# Fitting a minibinder to a charged helical surface

How does a small protein grip a surface crowded with arginines, lysines and amides? Water already suits these groups, so a binder that covers them must offer new polar partners while fitting the hydrophobic patches between them. That is the problem posed by a putative DNA-binding helix-turn-helix protein from Rhodospirillales.

Target sequence: MTRDRDPDNLKAIGARLRAARLALGLTQKDLYEPLGVKAATWNHWESGKRLPDPLVMVKLKEMHGITIDWIYAGDASSLPFSLAKAVLQAAS

Starting binder: GKISSELDINVYIYKNGLEVIAAGNLIYDGKTYDVFGEILIKKKDVSKKDIEKAIKEAKKEALKEIRKKVNVKSLDFNEKISFHD

Folding the sequences together gives this model.
């Protein structure tokens, strides 16, 4: 429970969110604006300063196929194959 | 309560590029501005000069709307720059 709030874990979650965005070829604004998130909040998520809101991540999955298992757990096997390949390259 | 006015600047350095994000909630005259600036450069061997220029441009983009109303020097906010590679 407390280990999910470890700064290293938050950085890893943020990096996977950023990898997913980059794999889609999108800017931060391309995601935060349609999802109704403020720019500063999204920037905090990607930089690992705060945990991404799970309800927004569900919307992200519905819009783009980026799974909660990838974002929070790093499980690329849950992603469509072509997307899994791209996010693993962007996350390195 | 207390309101923190901060511009967070995140610099992401890649093998073949650079992404700089400047974002924050800045407060002026009791009004909150949700500011955002982003510079993406696709270039091999990104230099220190490239990074400094991208930071400057990302900040300029983020502040463009507030700049129409006030001298930016009169804004009371903090900058925090973080590097990621």
């Amino acid at each position: 429970m407390t280990r999910d709030r470890d700064p290293d874990n938050l950085k890893a979650i943020g990096a996977r969110l950023r990898a997913a965005r980059l794999a889609l070829g999108l800017t931060q604004k391309d995601l935060y604006e349609p999802l109704g998130v403020k720019a500063a909040t999204w920037n905090h998520w990607e930089s690992g300063k705060r945990l991404p809101d799970p309800l927004v991540m569900v919307k992200l999955k519905e819009m783009h196929g980026i799974t909660i298992d990838w974002i929070y757990a790093g499980d690329a096997s849950s992603l469509p194959f072509s997307l899994a390949k791209a996010v693993l390259q962007a996350a390195s | 309560g207390k309101i923190s006015s901060e511009l967070d600047i995140n610099v992401y350095i890649y093998k073949n590029g650079l992404e700089v994000i400047a974002a924050g909630n800045l407060i002026y005259d009791g009004k909150t501005y949700d500011v955002f600036g982003e510079i993406l450069i696709k270039k091999k061997d990104v230099s220190k000069k490239d990074i400094e220029k991208a930071i400057k441009e990302a900040k300029k983009e983020a502040l463009k709307e507030i700049r129409k109303k006030v001298n930016v020097k009169s804004l009371d906010f903090n900058e925090k720059i973080s590097f990621h590679d």

The 85-residue binder lays a four-stranded sheet against the target's helices. Each mutant is built from, and compared with, the template, meaning the best design so far. All structures and outcomes here are computed predictions, not measurements, and real binding may differ.

## 1. Y12->Q and I21->T

Problem: Is binding lost with Y12->Q and I21->T?

Solution: Yes, predicted binding declines. On the binder's first two strands, Y12 rests against target R18 and I21 against target Q28 and N43. The mutant cannot be placed reliably, perhaps because smaller, polar replacements offer less packing surface.

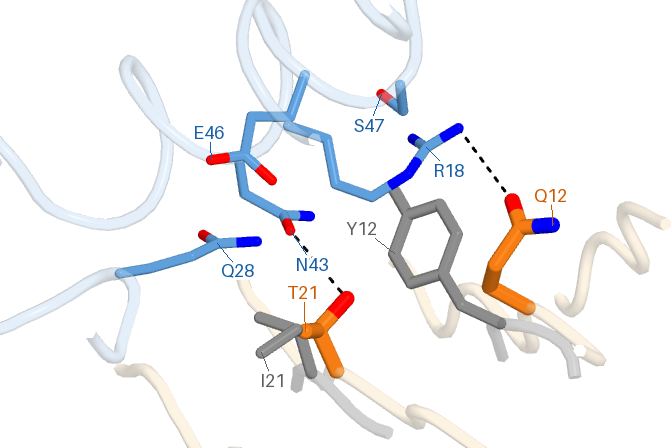
Y12->Q and I21->T, with old side chains gray, new ones orange, and target R18, Q28 and N43 blue. Only one of the repeated predictions is pictured each time, with dashes for its possible hydrogen bonds; some don't hold up in repeat predictions, and the text doesn't count them.

## 2. G17->K and G24->E

Problem: Do G17->K and G24->E make the binder less sticky?

Solution: No, it is predicted to become stickier. Both strand 2 glycines offer little contact. Now E24 hydrogen-bonds to target H44 and K17 grazes target L22. Either could help, and both enter the template.

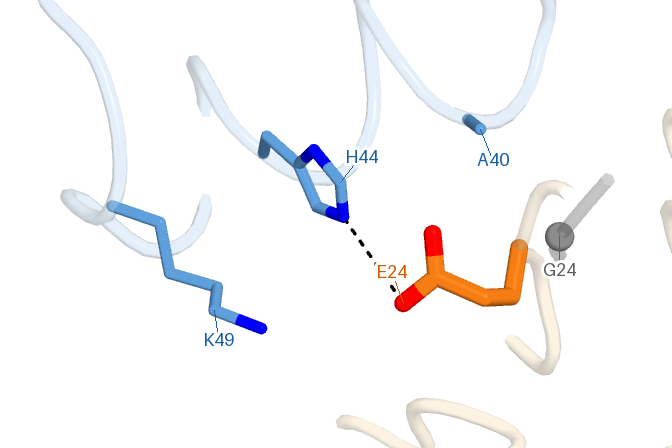
G24->E beside target A40, H44 and K49.

## 3. Y12->E, I21->S, N25->E and F36->R

Problem: True or false: Y12->E, I21->S, N25->E and F36->R leave binding about equal.

Solution: False; predicted binding is far worse. On strand 3, F36 covers target Q28, K29, Y32 and A39. Making it and two other packing residues charged or polar may explain why no dependable complex emerges.

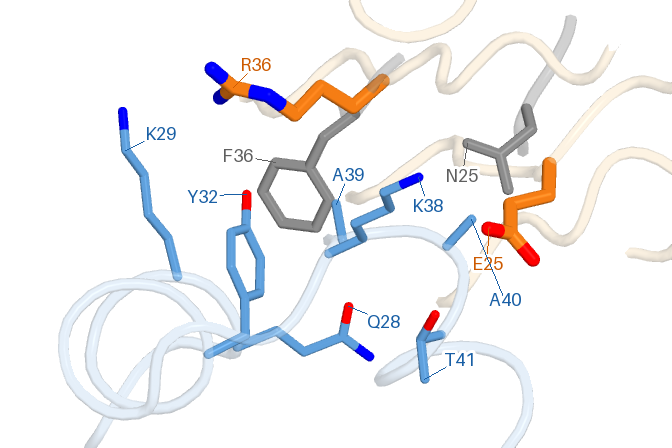
F36->R and N25->E near target Q28, Y32, K38 and A40.

## 4. E19->Y, E24->Q and H84->Y

Problem: Would E19->Y, E24->Q and H84->Y make the complex more or less stable?

Solution: Much less stable, as modelled. Tyrosine cannot replace the salt bridge from E19 to target R21. That is a plausible cause, but the mutant's placement is too uncertain to tell.

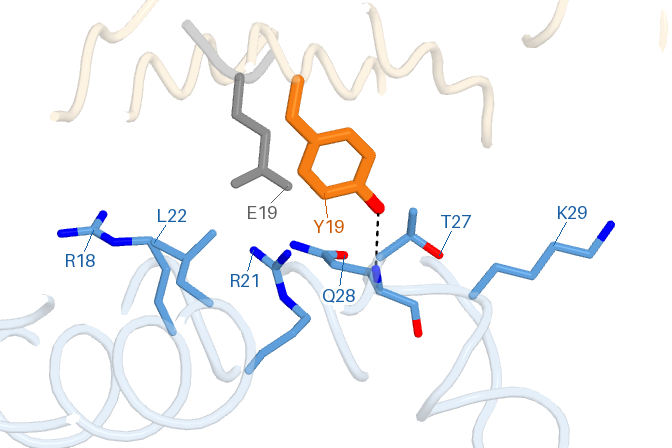
E19->Y near target R18, R21 and L22.

## 5. I21->V and H84->Y

Problem: What is the binding outcome of I21->V and H84->Y?

Solution: A predicted reduction. V21 still meets target Q28 and N43, and Y84, on strand 4, still meets target S47. Elsewhere, hydrogen bonding is lost at binder D8 and gained at E38, so the contacts offer no clear explanation.

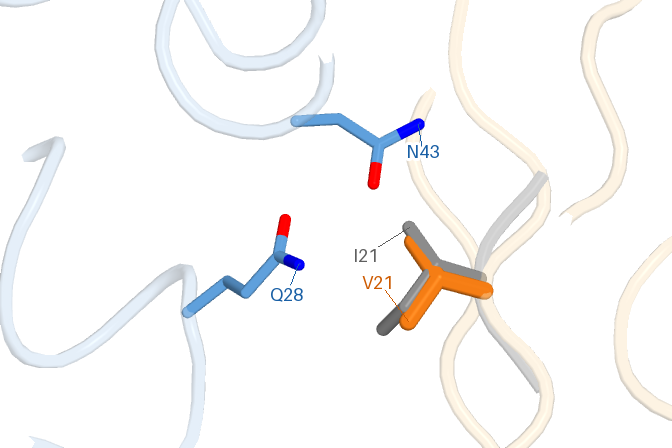
I21->V beside target Q28 and N43.

## 6. Y12->F, K17->N and I21->G

Problem: Is binding lost with Y12->F, K17->N and I21->G?

Solution: Yes, predicted binding falls sharply, with no trustworthy arrangement. Glycine removes the side chain that meets target Q28 and N43 and generally destabilizes strands, making it a suspect, though not the only one.

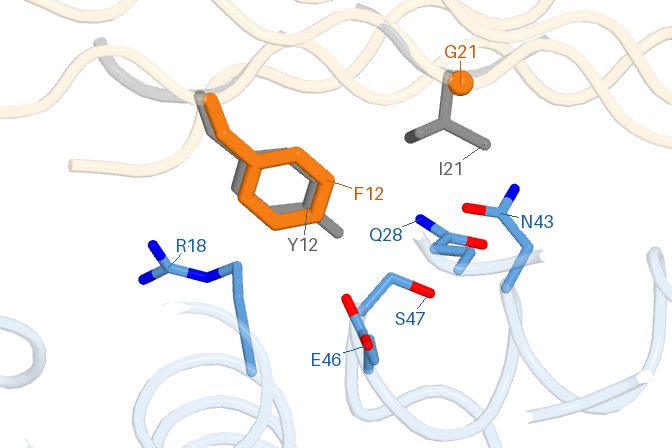
Y12->F and I21->G near target R18, Q28 and N43.

## 7. Y14->P, E19->D, A23->L and F36->W

Problem: Do Y14->P, E19->D, A23->L and F36->W make the binder less sticky?

Solution: Yes, far less in the prediction, and its position becomes uncertain. Proline cannot make the hydrogen bond from loop residue Y14 to target R18, aspartate has less reach toward target R21, and the two larger residues may crowd the interface.

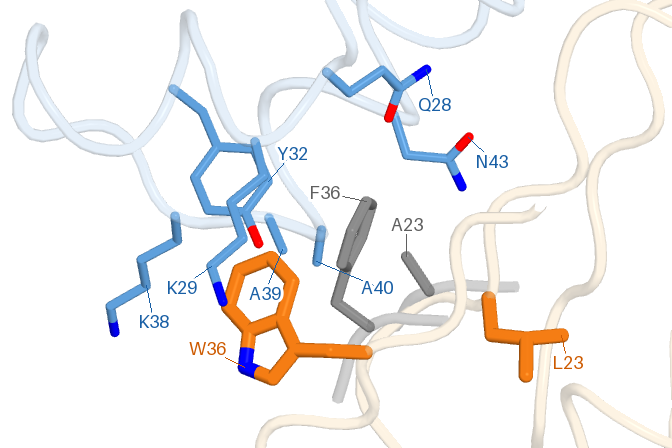
F36->W and A23->L laid onto the template's pose, near target Y32, A39 and N43.

## 8. Y12->W and E24->Q

Problem: True or false: the mutant with Y12->W and E24->Q binds about as well as the template.

Solution: False; it is expected to bind far worse. W12 keeps target R18 and also reaches target E46 and S47. However, Q24 loses the hydrogen bond to target H44, and binder D8 and N10 lose theirs to target N43. Extra packing apparently fails to compensate.

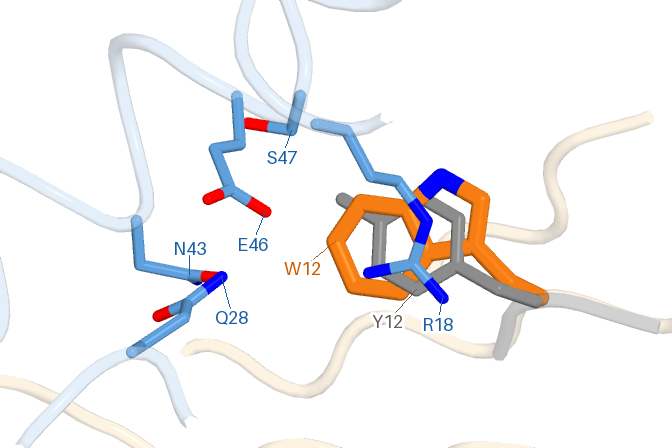
Y12->W among target R18, E46 and S47.

## 9. N10->S, Y12->H, Y14->Q and A23->D

Problem: Would N10->S, Y12->H, Y14->Q and A23->D raise or lower the complex's stability?

Solution: Computed stability drops steeply, and no convincing fit appears. Both tyrosines that meet target R18 disappear. Around target N43, a hydrogen-bonding side chain shortens and a snug alanine becomes charged, which is probably costly.

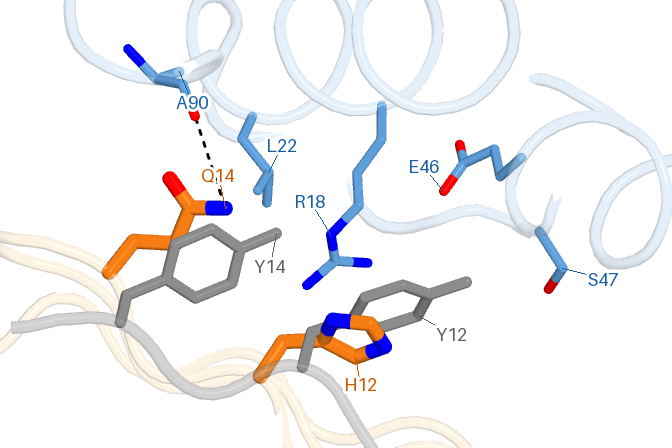
Y14->Q and Y12->H near target R18 and L22.

## 10. D8->W, D34->E and H84->Y

Problem: What happens to binding with D8->W, D34->E and H84->Y?

Solution: A large predicted reduction. On strand 1, W8 lies against target H44 and K49 but gives up the salt bridge to that lysine. On strand 3, the longer E34 keeps its hydrogen bond to the target backbone at A39 but loses the one at A40. Charge and reach may both matter.

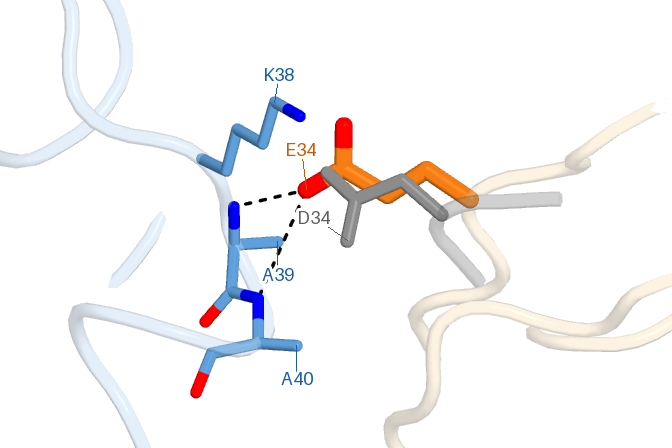
D34->E beside target K38, A39 and A40.

## 11. I21->T, E24->K, V35->Y and E38->T

Problem: Is binding lost with I21->T, E24->K, V35->Y and E38->T?

Solution: Yes, predicted binding declines greatly. Position 21 loses hydrophobic bulk, and the partner of target H44 reverses charge. Either might hurt, but there is no reliable structure to check.

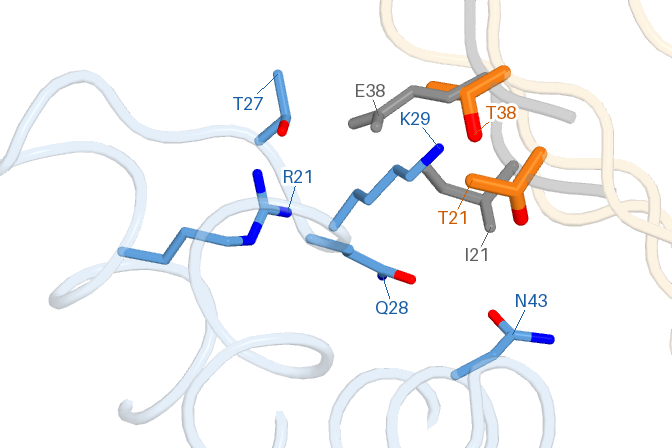
I21->T and E38->T laid onto the template's pose, near target T27, Q28 and N43.

## 12. E38->Q, R67->Q and H84->F

Problem: Is the binder less sticky with E38->Q, R67->Q and H84->F?

Solution: No, it is modelled as stickier. On strand 3, Q38 stays against target T27 and adds a hydrogen bond to the backbone of target Q28. F84 keeps the contact with target S47, while helix position 67 makes no lasting contact. The new bond may help, though it also appears in mutants 5 and 10. All three mutations carry forward.

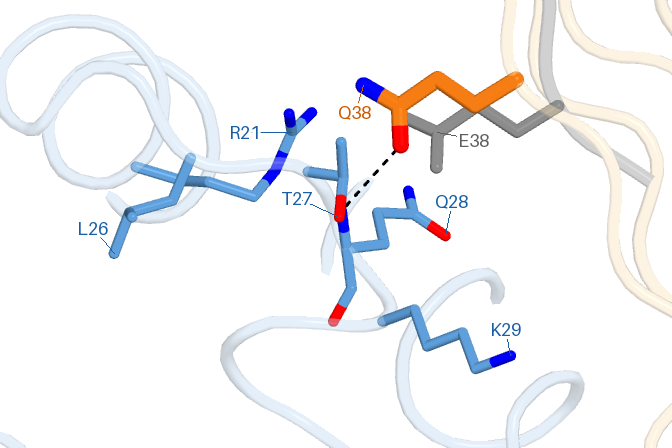
E38->Q beside target R21, T27 and Q28.

## 13. I21->V and F36->P

Problem: True or false: I21->V and F36->P leave binding roughly unchanged.

Solution: False; computed binding is much weaker. V21 retains contact with target Q28, but P36 only skims target Y32 and A39. Proline removes a broad ring and disrupts strand hydrogen bonding, so it probably bears much of the blame.

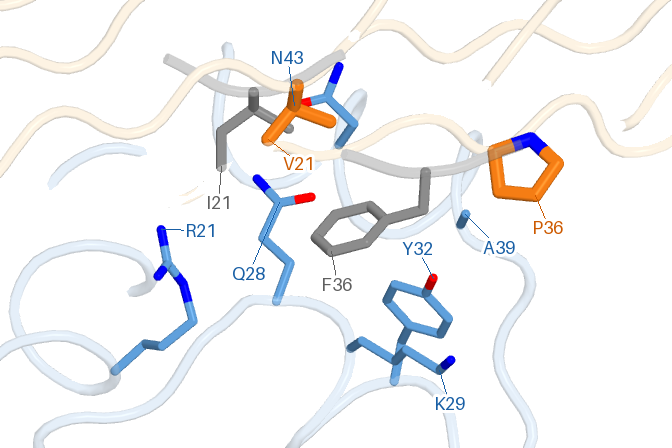
F36->P and I21->V near target Q28, K29, Y32 and N43.

## 14. K17->Q, A23->V and F84->L

Problem: Would the complex be more or less stable with K17->Q, A23->V and F84->L?

Solution: Less stable, by prediction. V23 adds contact with target A39 and A40. However, Q17 drops the hydrogen bond that K17 now makes to the backbone of target A90, and L84 hardly reaches target S47. Binder Y14 also loses contacts, and together these losses may outweigh the gain.

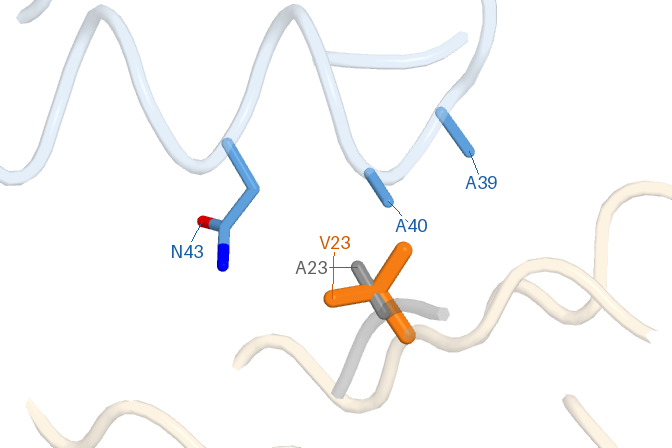
A23->V beside target A39, A40 and N43.

## 15. E19->A, D34->T and F84->Y

Problem: What is the binding outcome of E19->A, D34->T and F84->Y?

Solution: A large computed reduction. The binder docks differently, with A19 against target L24 and T34 brushing target K85. The lost carboxylates, which engage target R21 and the backbone of target A39, may help set its orientation.

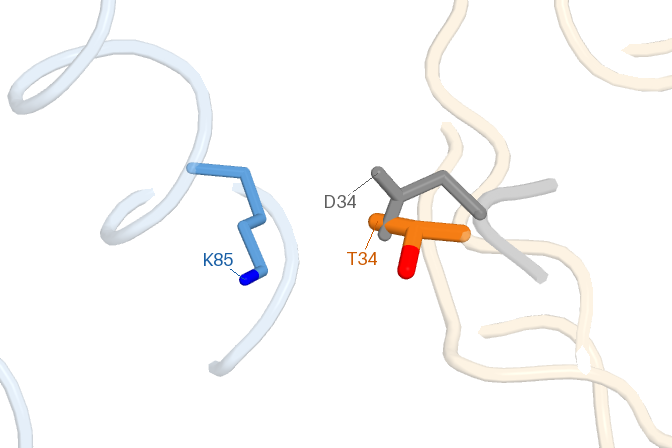
D34->T near target K85, with the template laid onto the mutant's pose.

## 16. E24->G, L63->Y and D76->K

Problem: Is binding lost with E24->G, L63->Y and D76->K?

Solution: No, predicted binding is about the same, and the template stays. Since mutant 12, E24 has lacked its bond to target H44, so glycine probably sacrifices little. Binder positions 63 (helix) and 76 (loop) make no consistent contact.

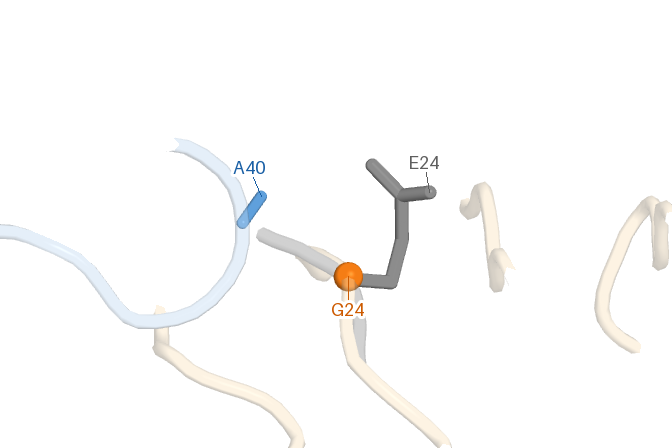
E24->G beside target A40.

## 17. Y14->R, A23->S and F36->K

Problem: Do Y14->R, A23->S and F36->K make the binder less sticky?

Solution: Yes, it is expected to be far less sticky, with no well-defined placement. Two interface rings become flexible, positive side chains, which target R18 and K29 may repel.

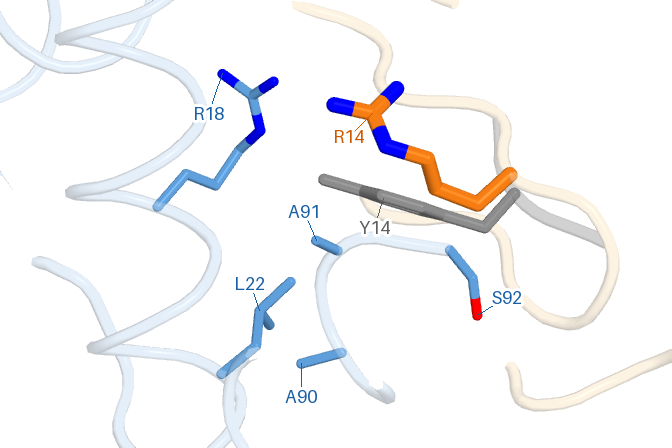
Y14->R laid onto the template's pose, near target R18, L22 and S92.

## 18. E24->G, F36->H, D76->K and K80->S

Problem: True or false: E24->G, F36->H, D76->K and K80->S give about the same binding as the template.

Solution: False; predicted binding is better. H36 keeps a ring against target Q28 and Y32 and adds a hydrogen bond to that glutamine. On strand 4, S80 removes a positive charge near target K49. These are the likelier contributors, since the other two mutations also appear in the neutral mutant 16. All four are kept.

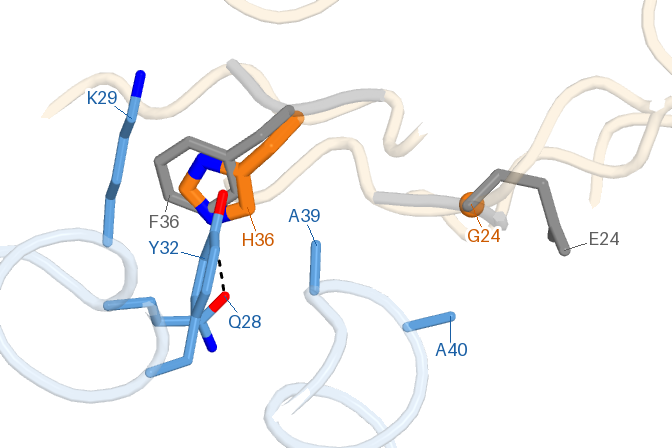
F36->H and E24->G near target Q28, Y32, A39 and A40.

## 19. Y14->K and K15->I

Problem: Would Y14->K and K15->I make the complex more or less stable?

Solution: Far less stable, as predicted. K14 hydrogen-bonds to the backbone of target A91 but abandons the tyrosine's contacts with target R18 and L22. I15 loses only a faint touch on target S92, so the missing tyrosine seems the greater cost.

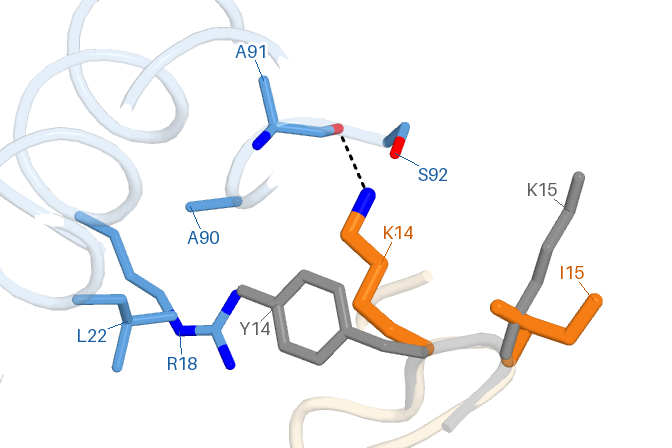
Y14->K and K15->I near target R18, L22, A91 and S92.

## What this target wants

The best design is mutant 18, predicted to bind far better than the start. It carries G17->K, F36->H, E38->Q, R67->Q, D76->K, K80->S and H84->F.

Final sequence: GKISSELDINVYIYKNKLEVIAAGNLIYDGKTYDVHGQILIKKKDVSKKDIEKAIKEAKKEALKEIQKKVNVKSLKFNESISFFD

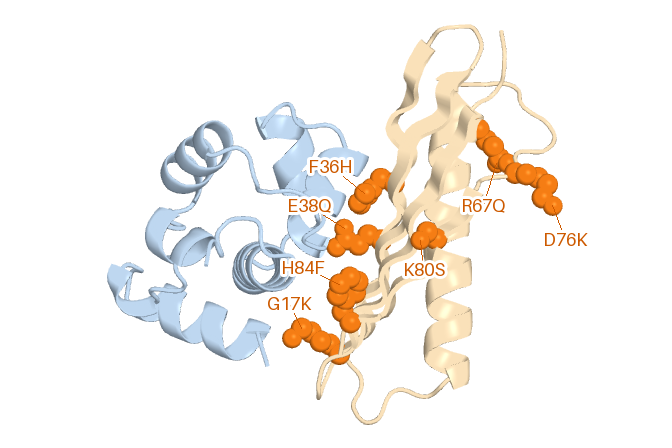
The final complex, with the target pale blue, the binder pale orange, and side chains that differ from the start as orange spheres.

Because mutations come in groups, individual preferences are inferences. The predictions favor acidic binder residues at 8 and 19, opposite target K49 and R21, and aspartate at 34 for the backbone of target A39. Binder N10, K17 and Q38 supply hydrogen bonds to target N43, A90 and Q28, respectively.

For packing, they favor tyrosines at 12 and 14 around target R18, isoleucine at 21, a small alanine at 23, and phenylalanine at 84. Position 36 suits a modest ring, with histidine offering both packing and a hydrogen bond.

The predictions argue against shrinking I21, enlarging Y12, replacing interface rings with proline or charged residues, and perhaps placing positive charge beside target K49. They favor keeping the packing surface intact and adding well-placed hydrogen bonds around it.